Q: The target is a LytTR family transcriptional regulator from Spirosoma, or possibly one domain of it: MYMKKNLPKKQGIKHFEPHSVLYLTGDANYSRIHLLNGKVFLSSYNLKWFAQKWPSFLRLHKQALVNPAYVHHLSVAPTLQSASYVVMQDQVQLPISRRRVSGIVYHFRQV

The starting binder is a nanobody: EVQLVESGGGLVQAGGSLRLSCVASGIIVEIRILAWYRQPPGNERDWVATIFRTVLEYADSVKGRFTVSRDNAKNTLYLQMNSLEPEDTATYYCWDLRTKIWGQGTLVTVSS

Predicted structure:
């Protein structure tokens, strides 16, 4: 694993262009960056950092941040007992926390 | 059934050009995220280019030399490769992000 420390830092993980990113998922200390080309990279920056870096991205819940340009559609639950989710262009389904559903729906209604 | 079929590969001298085609069935190329990858001999597949609607992305190694495009009427993805170098020698694959399906590949050999 020492090869990672030998890579040029200016070409490293922190220089992803936002248009190359489908969505990010997070765990306790890391973000997984899911790229348009299908690759997944780990970053030591959390989702909050990326949400500030890319303000056009939508926070779905504490562990998911999506590029709205690559959303296929929304699945909005008819009741509070059912989950709403975003379906991405790669068919991944990402849940939307209850408090965020109205804001996400409003975003896609702006045509 | 989703199927992707690449063609147009061959032997070309350095500095030359080739155009690869990827004919798709079972998907509509106009609405898909599609990519070209290449696998040089003895190496892993490397990303080359991606197209989605009006978004075009290229690997740094091919920017300015390669152009991805599509013909929606023919349901076909293209890769125009100009100023070819021996380092471009590889089997070229098209790939659909949604289904994760690869084509069978087409071999490009660039001689010095």
């Amino acid at each position: 694993m020492y090869m990672k420390k030998n890579l040029p830092k200016k070409q490293g993980i922190k220089h992803f262009e936002p248009h190359s990113v489908l969505y990010l998922t997070g765990d306790a200390n890391y973000s997984r960056i899911h790229l348009l080309n299908g690759k997944v990279f780990l970053s030591s920056y959390n989702l909050k950092w990326f949400a500030q870096k890319w303000p056009s991205f939508l926070r779905l819940h504490k562990q998911a941040l999506v590029n709205p340009a690559y959303v296929h559609h929304l699945s909005v639950a008819p009741t509070l007992q059912s989950a709403s989710y975003v379906v991405m262009q790669d068919q991944v389904q990402l849940p939307i926390s209850r408090r965020r559903v109205s804001g996400i729906v409003y975003h896609f209604r702006q045509v | 059934e989703v199927q992707l079929v690449e063609s147009g590969g061959g032997l070309v001298q350095a500095g030359g050009s080739l155009r690869l085609s990827c004919v798709a069935s079972g998907i509509i190329v106009e609405i898909r995220i599609l990519a070209w990858y290449r696998q040089p001999p003895g190496n892993e597949r490397d990303w080359v280019a991606t197209i989605f609607r009006t978004v075009l992305e290229y690997a740094d190694s091919v920017k300015g030399r390669f152009t991805v495009s599509r013909d929606n009427a023919k349901n076909t993805l293209y890769l125009q490769m100009n100023s070819l170098e021996p380092e471009d020698t590889a089997t070229y694959y098209c790939w659909d992000l949604r289904t994760k399906i690869w084509g069978q590949g087409t071999l490009v050999t660039v001689s010095s």

Where do they meet?

A: Every structure and binding outcome here is computed from models of the complex, not measured. Numbering runs sequentially along each chain, without an antibody scheme. The site spans the target's helical His19 and Ser20, loop residues Leu36, Asn37, Tyr70, Gln89 and Asp90, and strand residues Gly38 and Gln91. Each trial makes swaps in the parent sequence, the best binder so far.

Q: Does Thr50Lys/Phe52Trp/Glu57Asp reduce affinity?

A: Yes, predicted affinity falls sharply. In the parent's CDR2, Thr50 touches target Leu36, Phe52 lies against Tyr70 and Gln89, and Glu57 hydrogen-bonds to His19 and Ser20. The variant has no reliable placement. Crowding by the two larger residues and aspartate's shorter reach are both possible causes.

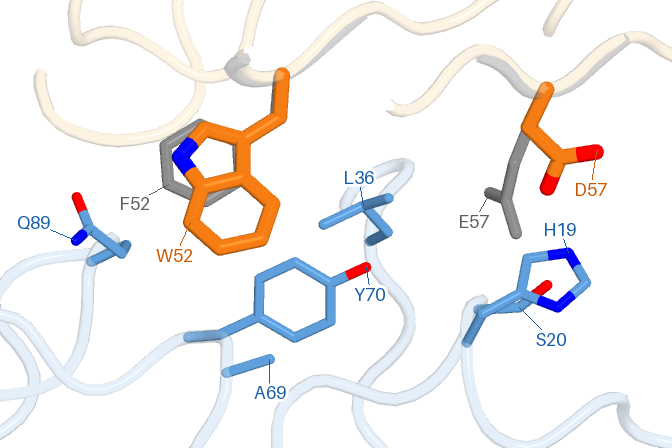
Phe52Trp/Glu57Asp laid onto the parent's pose near target His19, Ser20, Tyr70 and Gln89, with old side chains gray, new ones orange and target residues blue. The close-ups each come from a single predicted structure, whose polar contacts are dashed; the discussion ignores those that don't recur across predictions.

Q: Is Ile33Met/Glu57Asp neutral for binding?

A: No, it is predicted to be very detrimental. Ile33 in CDR1 rests against target Leu36 and Gln89, and methionine trades its branched shape for a flexible chain. Shortening Glu57 may also cost hydrogen bonds, but the model is too uncertain to show new contacts.

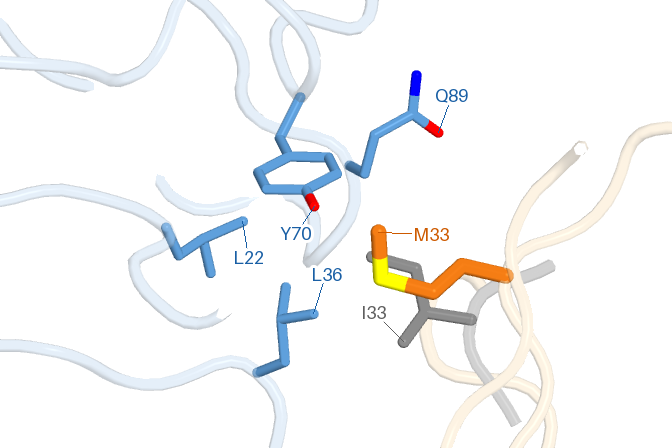
Ile33Met beside target Leu22, Leu36, Tyr70 and Gln89.

Q: Explain what Glu57Ser/Arg98Asn does to binding.

A: It greatly impairs modelled binding, leaving no dependable pose. Both side chains shorten, so they may fall short of their target partners: His19 and Ser20 for Glu57, and Gln91 for Arg98 in CDR3.

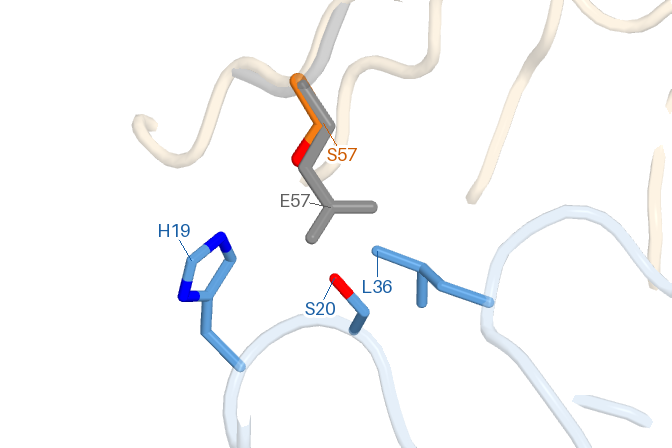
Glu57Ser laid onto the parent's pose near target His19, Ser20 and Leu36.

Q: Does the Arg98Lys variant bind more tightly than the parent sequence?

A: No, it is expected to bind less tightly. Lysine keeps both the positive charge and the contact with target Gln91, which suggests that arginine's broad, flat guanidinium group offers something beyond charge.

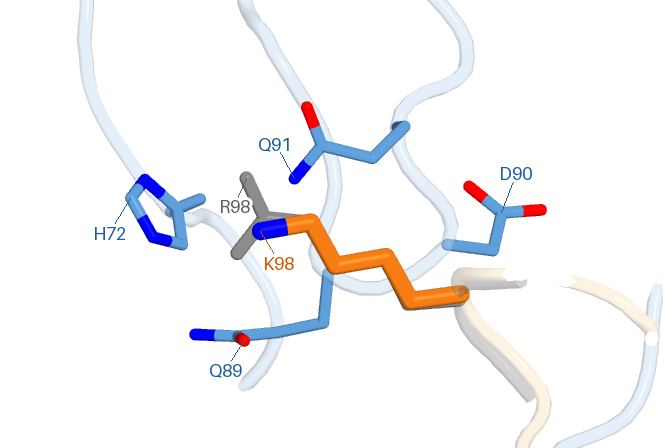
Arg98Lys near target His72, Gln89, Asp90 and Gln91.

Q: Estimate whether Phe52Met/Leu97Pro improves, impairs or maintains binding.

A: The prediction is severe impairment. The binder gives up an aromatic ring against target Tyr70 and Gln89, and a CDR3 leucine against Asp90. Proline may also distort that loop, though no trustworthy complex emerges to show it.

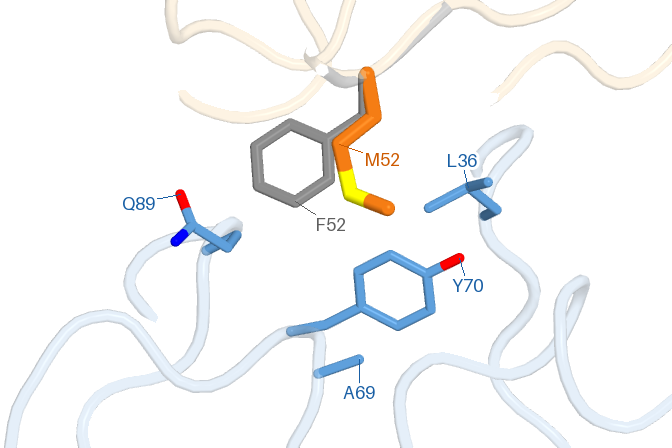
Phe52Met laid onto the parent's pose near target Tyr70 and Gln89.

Q: Does Ile33Val/Glu57Phe reduce affinity?

A: No, predicted affinity increases, and this becomes the parent sequence. Phe57 exchanges glutamate's hydrogen bonds for packing against target His19, Ala69 and Tyr70, whose rings and methyl group plausibly suit an aromatic partner. Val33 keeps target Gln89 and trades Leu36 for Tyr70.

The whole binder shifts. Its framework Glu44 gains a salt bridge to target Lys39, and its Trp47 moves from target Asn37 to Glu17, while its Thr50 and Phe52 leave target Leu36 and Tyr70, respectively. Neither swap can take sole credit.

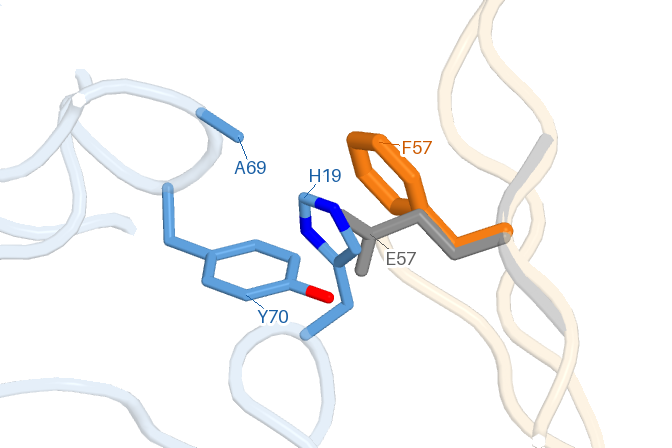
Glu57Phe near target His19, Ala69 and Tyr70, with the old binder laid onto the new pose.

Q: Is Leu97Phe a neutral change?

A: No, the models find it strongly detrimental. Leu97 now nestles among target Leu22, Leu36, Gln89 and Asp90. Phenylalanine is hydrophobic too, yet yields no reliable pose, so its rigid ring may not fit.

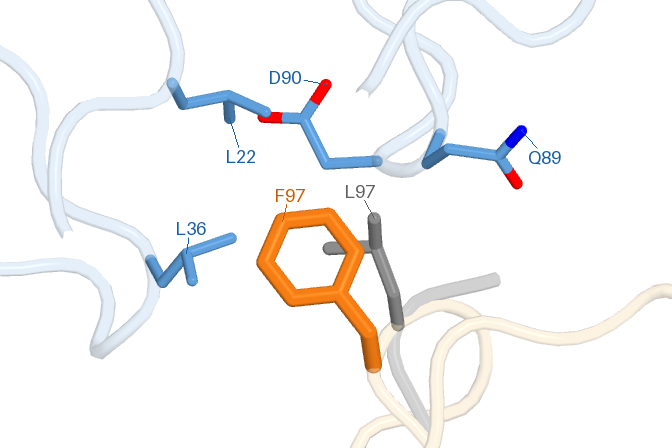
Leu97Phe among target Leu22, Leu36, Gln89 and Asp90.

Q: What does Phe57Met/Ala59Lys/Trp95Met do to binding?

A: It badly impairs predicted binding. The binder loses the Phe57 ring and that of Trp95, a CDR3 residue that covers target Leu36 and Asn37 and hydrogen-bonds to the Leu36 backbone. Ala59 only grazes target Glu17. The variant's placement is uncertain, so whether lysine reaches that acid is unknown.

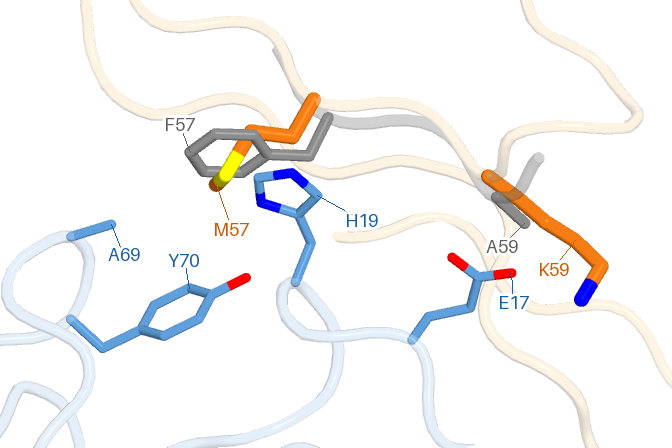
Phe57Met/Ala59Lys near target Glu17, His19, Ala69 and Tyr70.

Q: Does the Val55Asn variant bind more tightly than its parent?

A: Yes, it is predicted to bind more tightly, and the swap is carried forward. Neither residue at this CDR2 position makes lasting contact with the target, so the contacts do not explain the gain.

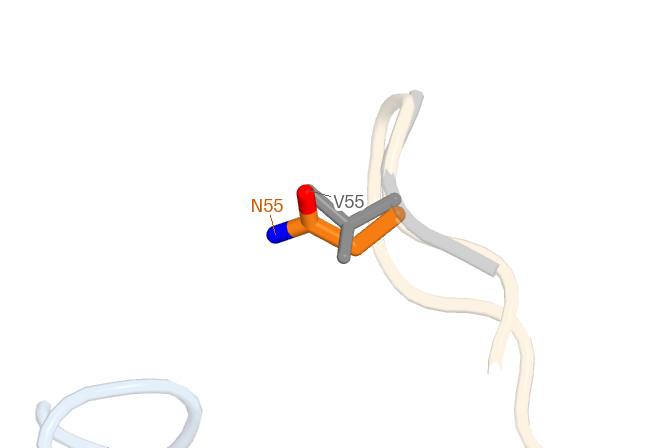
Val55Asn, with no target residue near enough to draw.

Q: Would you expect Leu97Ala to improve, impair or maintain binding?

A: It is expected to impair binding greatly, and the complex becomes poorly defined. A lone methyl group probably cannot fill the space that leucine occupies beside target Leu22 and Leu36.

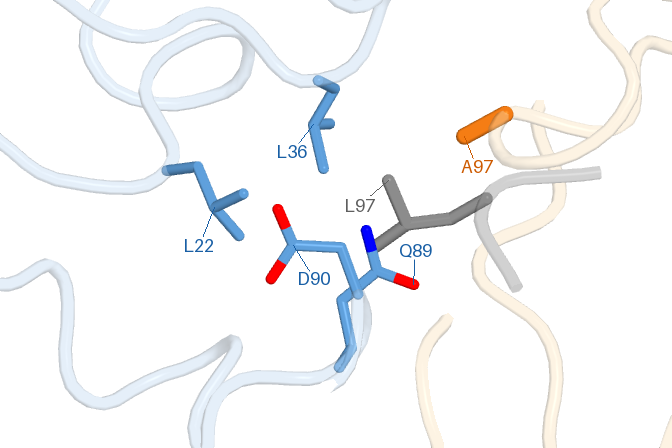
Leu97Ala among target Leu22, Leu36, Gln89 and Asp90.

Q: Does Leu97Gly/Arg98Lys lower affinity?

A: Yes, computed affinity drops steeply, with no credible pose. Glycine removes the side chain facing the two target leucines, while lysine, opposite target Gln91, repeats a swap already unfavorable alone. Both may contribute.

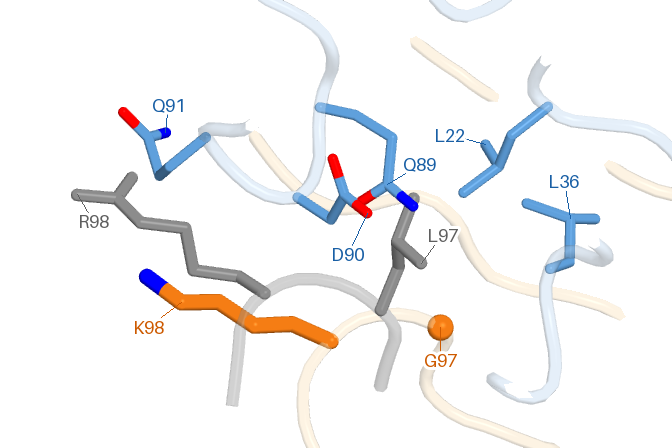
Leu97Gly/Arg98Lys near target Leu22, Leu36, Asp90 and Gln91.

Q: Is Thr50Leu neutral for binding?

A: No, it is highly detrimental in the predictions. Thr50 touches target Tyr70, whereas leucine meets Leu36. Binder Trp47 loses target Glu17 and Ser20, and binder Phe57 loses Ala69. New contacts from Phe52 to target Tyr70 and from Arg98 to target His72 do not compensate. The larger side chain may push its neighbors out of place.

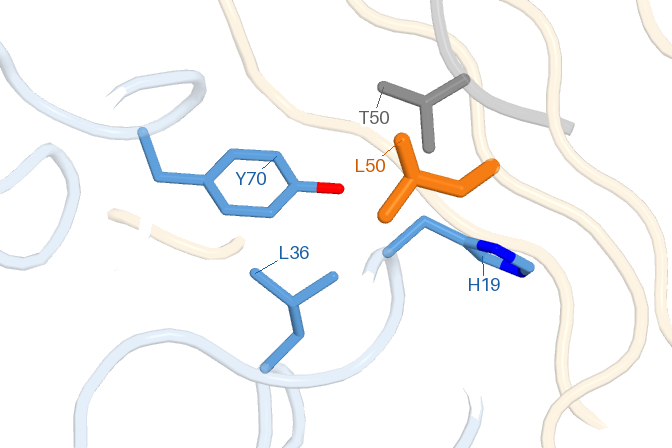
Thr50Leu beside target His19, Leu36 and Tyr70.

Q: Explain the effect of Phe57Leu.

A: It impairs modelled binding. Leucine still reaches target His19 and Tyr70 but misses Ala69, suggesting that the ring spans this patch better. Elsewhere, binder Tyr37 gains contact with target Leu36, and binder Lys100 loses a salt bridge to target Asp90.

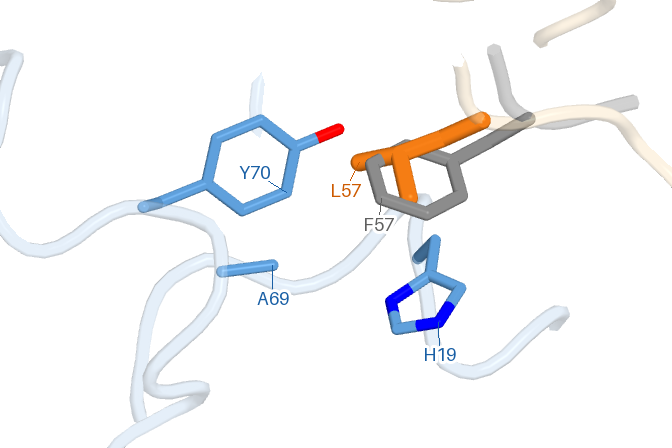
Phe57Leu beside target His19, Ala69 and Tyr70.

Q: Does Thr50Ser/Phe57Leu/Ala59Asp give tighter binding than the parent sequence?

A: No, predicted binding is far weaker. The pose shifts: Ser50 loses target Tyr70 and only brushes Leu36, while Leu57 meets target His19 and Leu36, leaving Ala69 and Tyr70. Asp59 loses alanine's faint contact with target Glu17, perhaps through charge repulsion, though this trial does not isolate that effect.

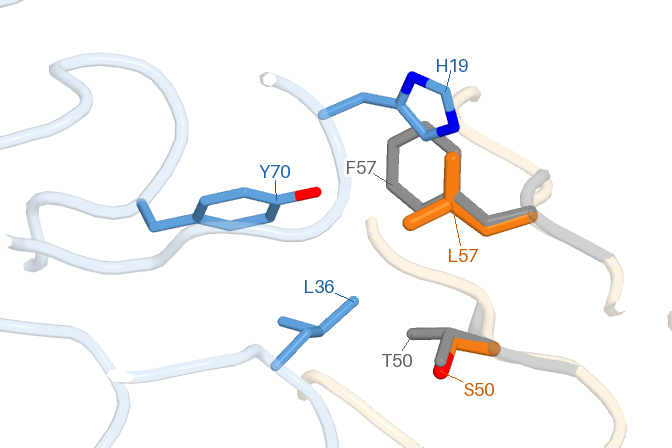
Thr50Ser/Phe57Leu near target His19, Leu36 and Tyr70, with the old binder laid onto the new pose.

Q: Estimate whether Ile28Lys/Val29Ile/Phe52Leu improves, impairs or maintains binding.

A: It is predicted to improve binding, and the variant becomes the parent sequence. Leu52 keeps phenylalanine's contact with target Gln89, so a ring seems unnecessary there. CDR1 positions 28 and 29 have no consistent target contact before or after. Binder Thr50 gains target Leu36, while Phe57 leaves target Tyr70 and Lys100 loses its salt bridge. These mixed changes neither clearly explain the gain nor single out a swap.

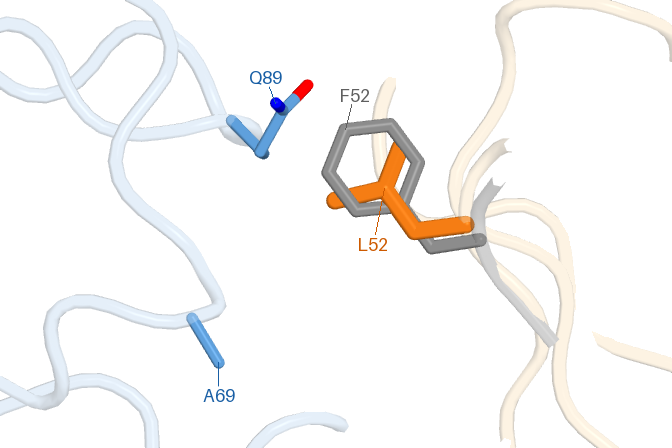
Phe52Leu near target Ala69 and Gln89.

Q: Does Trp95Leu/Arg98Lys/Thr99Arg reduce affinity?

A: Yes, expected affinity decreases greatly. Leu95 still touches target Asn37 but lacks the ring NH that can hydrogen-bond to the Leu36 backbone. Lys98 keeps target Gln91, and position 99 has no steady partner either way. Salt bridges to target Lys39 and Asp90 return, but binder Thr50 and Asp60 lose their packing against target Leu36 and Glu17, respectively.

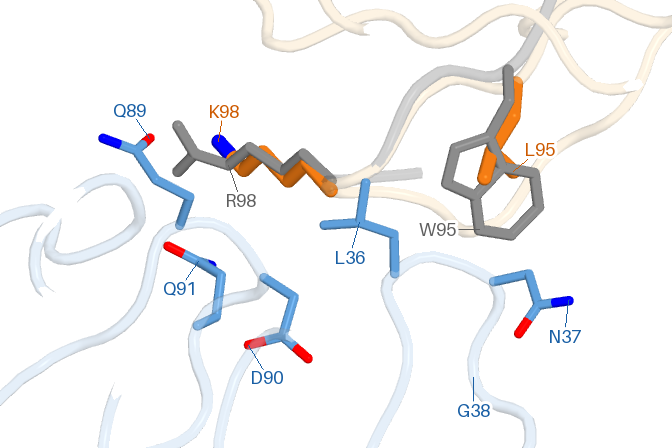
Trp95Leu/Arg98Lys near target Leu36, Asn37, Asp90 and Gln91.

Q: Is Trp95Leu/Arg98Lys alone neutral?

A: No, it is predicted to be detrimental, though less so. Contacts with target Asn37 and Gln91 survive, and tryptophan's hydrogen bond again disappears. Binder Lys100 bonds to the target's Leu36 backbone and Asp90, but binder Val33, Thr50 and Leu97 each lose a contact. Comparison with the previous trial suggests that Thr99Arg adds harm in this setting, for reasons the contacts leave unclear.

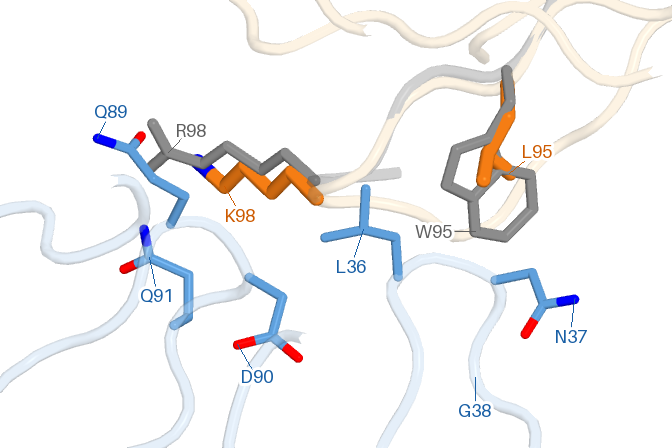
Trp95Leu/Arg98Lys beside target Leu36, Asn37, Gly38 and Gln91.

Q: What does Val33Tyr/Ala59Ser do to binding?

A: It severely impairs computed binding, and the binder cannot be placed with confidence. Tyrosine may be too bulky for valine's spot against target Tyr70 and Gln89, although an effect of serine near target Glu17 cannot be excluded.

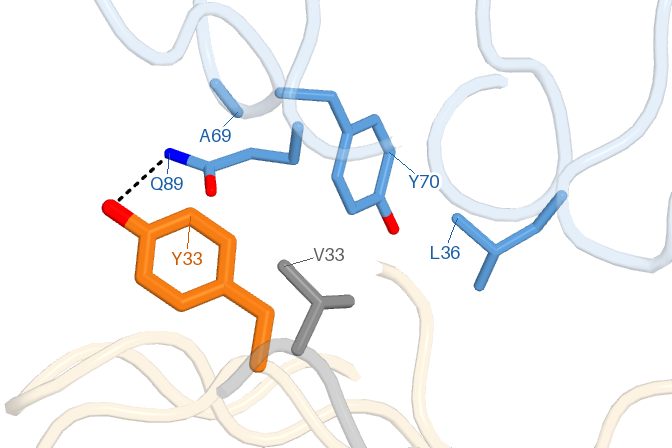
Val33Tyr near target Leu36, Ala69, Tyr70 and Gln89.

Q: Which design is best overall?

A: The one carrying Ile28Lys/Val29Ile/Ile33Val/Phe52Leu/Val55Asn/Glu57Phe, which has a confidently modelled interface and is predicted to bind far better than the start: EVQLVESGGGLVQAGGSLRLSCVASGIKIEIRVLAWYRQPPGNERDWVATILRTNLFYADSVKGRFTVSRDNAKNTLYLQMNSLEPEDTATYYCWDLRTKIWGQGTLVTVSS

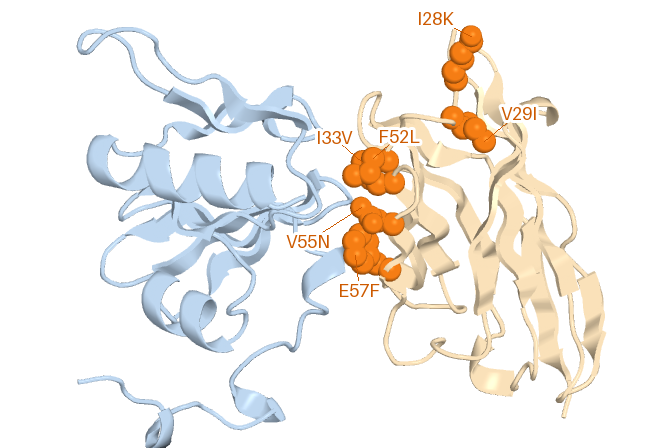
The whole final complex, with the target pale blue, the binder pale orange and side chains that differ from the start as orange spheres.

Q: What does this target want from a binder?

A: The predictions favor closely fitted hydrophobic side chains, supported by hydrogen bonds to the target's backbone. In CDR3, that means leucine at 97 against target Leu22 and Leu36, arginine at 98 against Gln91, and probably tryptophan at 95 for the Leu36 backbone, though it is never swapped alone.

In CDR2, they favor phenylalanine at 57 against target His19 and Ala69, and a compact threonine at 50, which finally touches target Leu36 and hydrogen-bonds to Tyr70. Binder Val33 and Leu52 appear to suit target Gln89, although each arrives with other swaps. The framework takes part too, with Tyr37 and Trp102 on target Asn37, and Trp47 on target Glu17, His19 and Ser20.

The predictions argue against shrinking or enlarging binder Leu97, against leucine at 50 or 57, and against lysine at 98. Less certainly, they disfavor bulk at 33 and arginine at 99, and added salt bridges do not appear to make up for a poorer fit.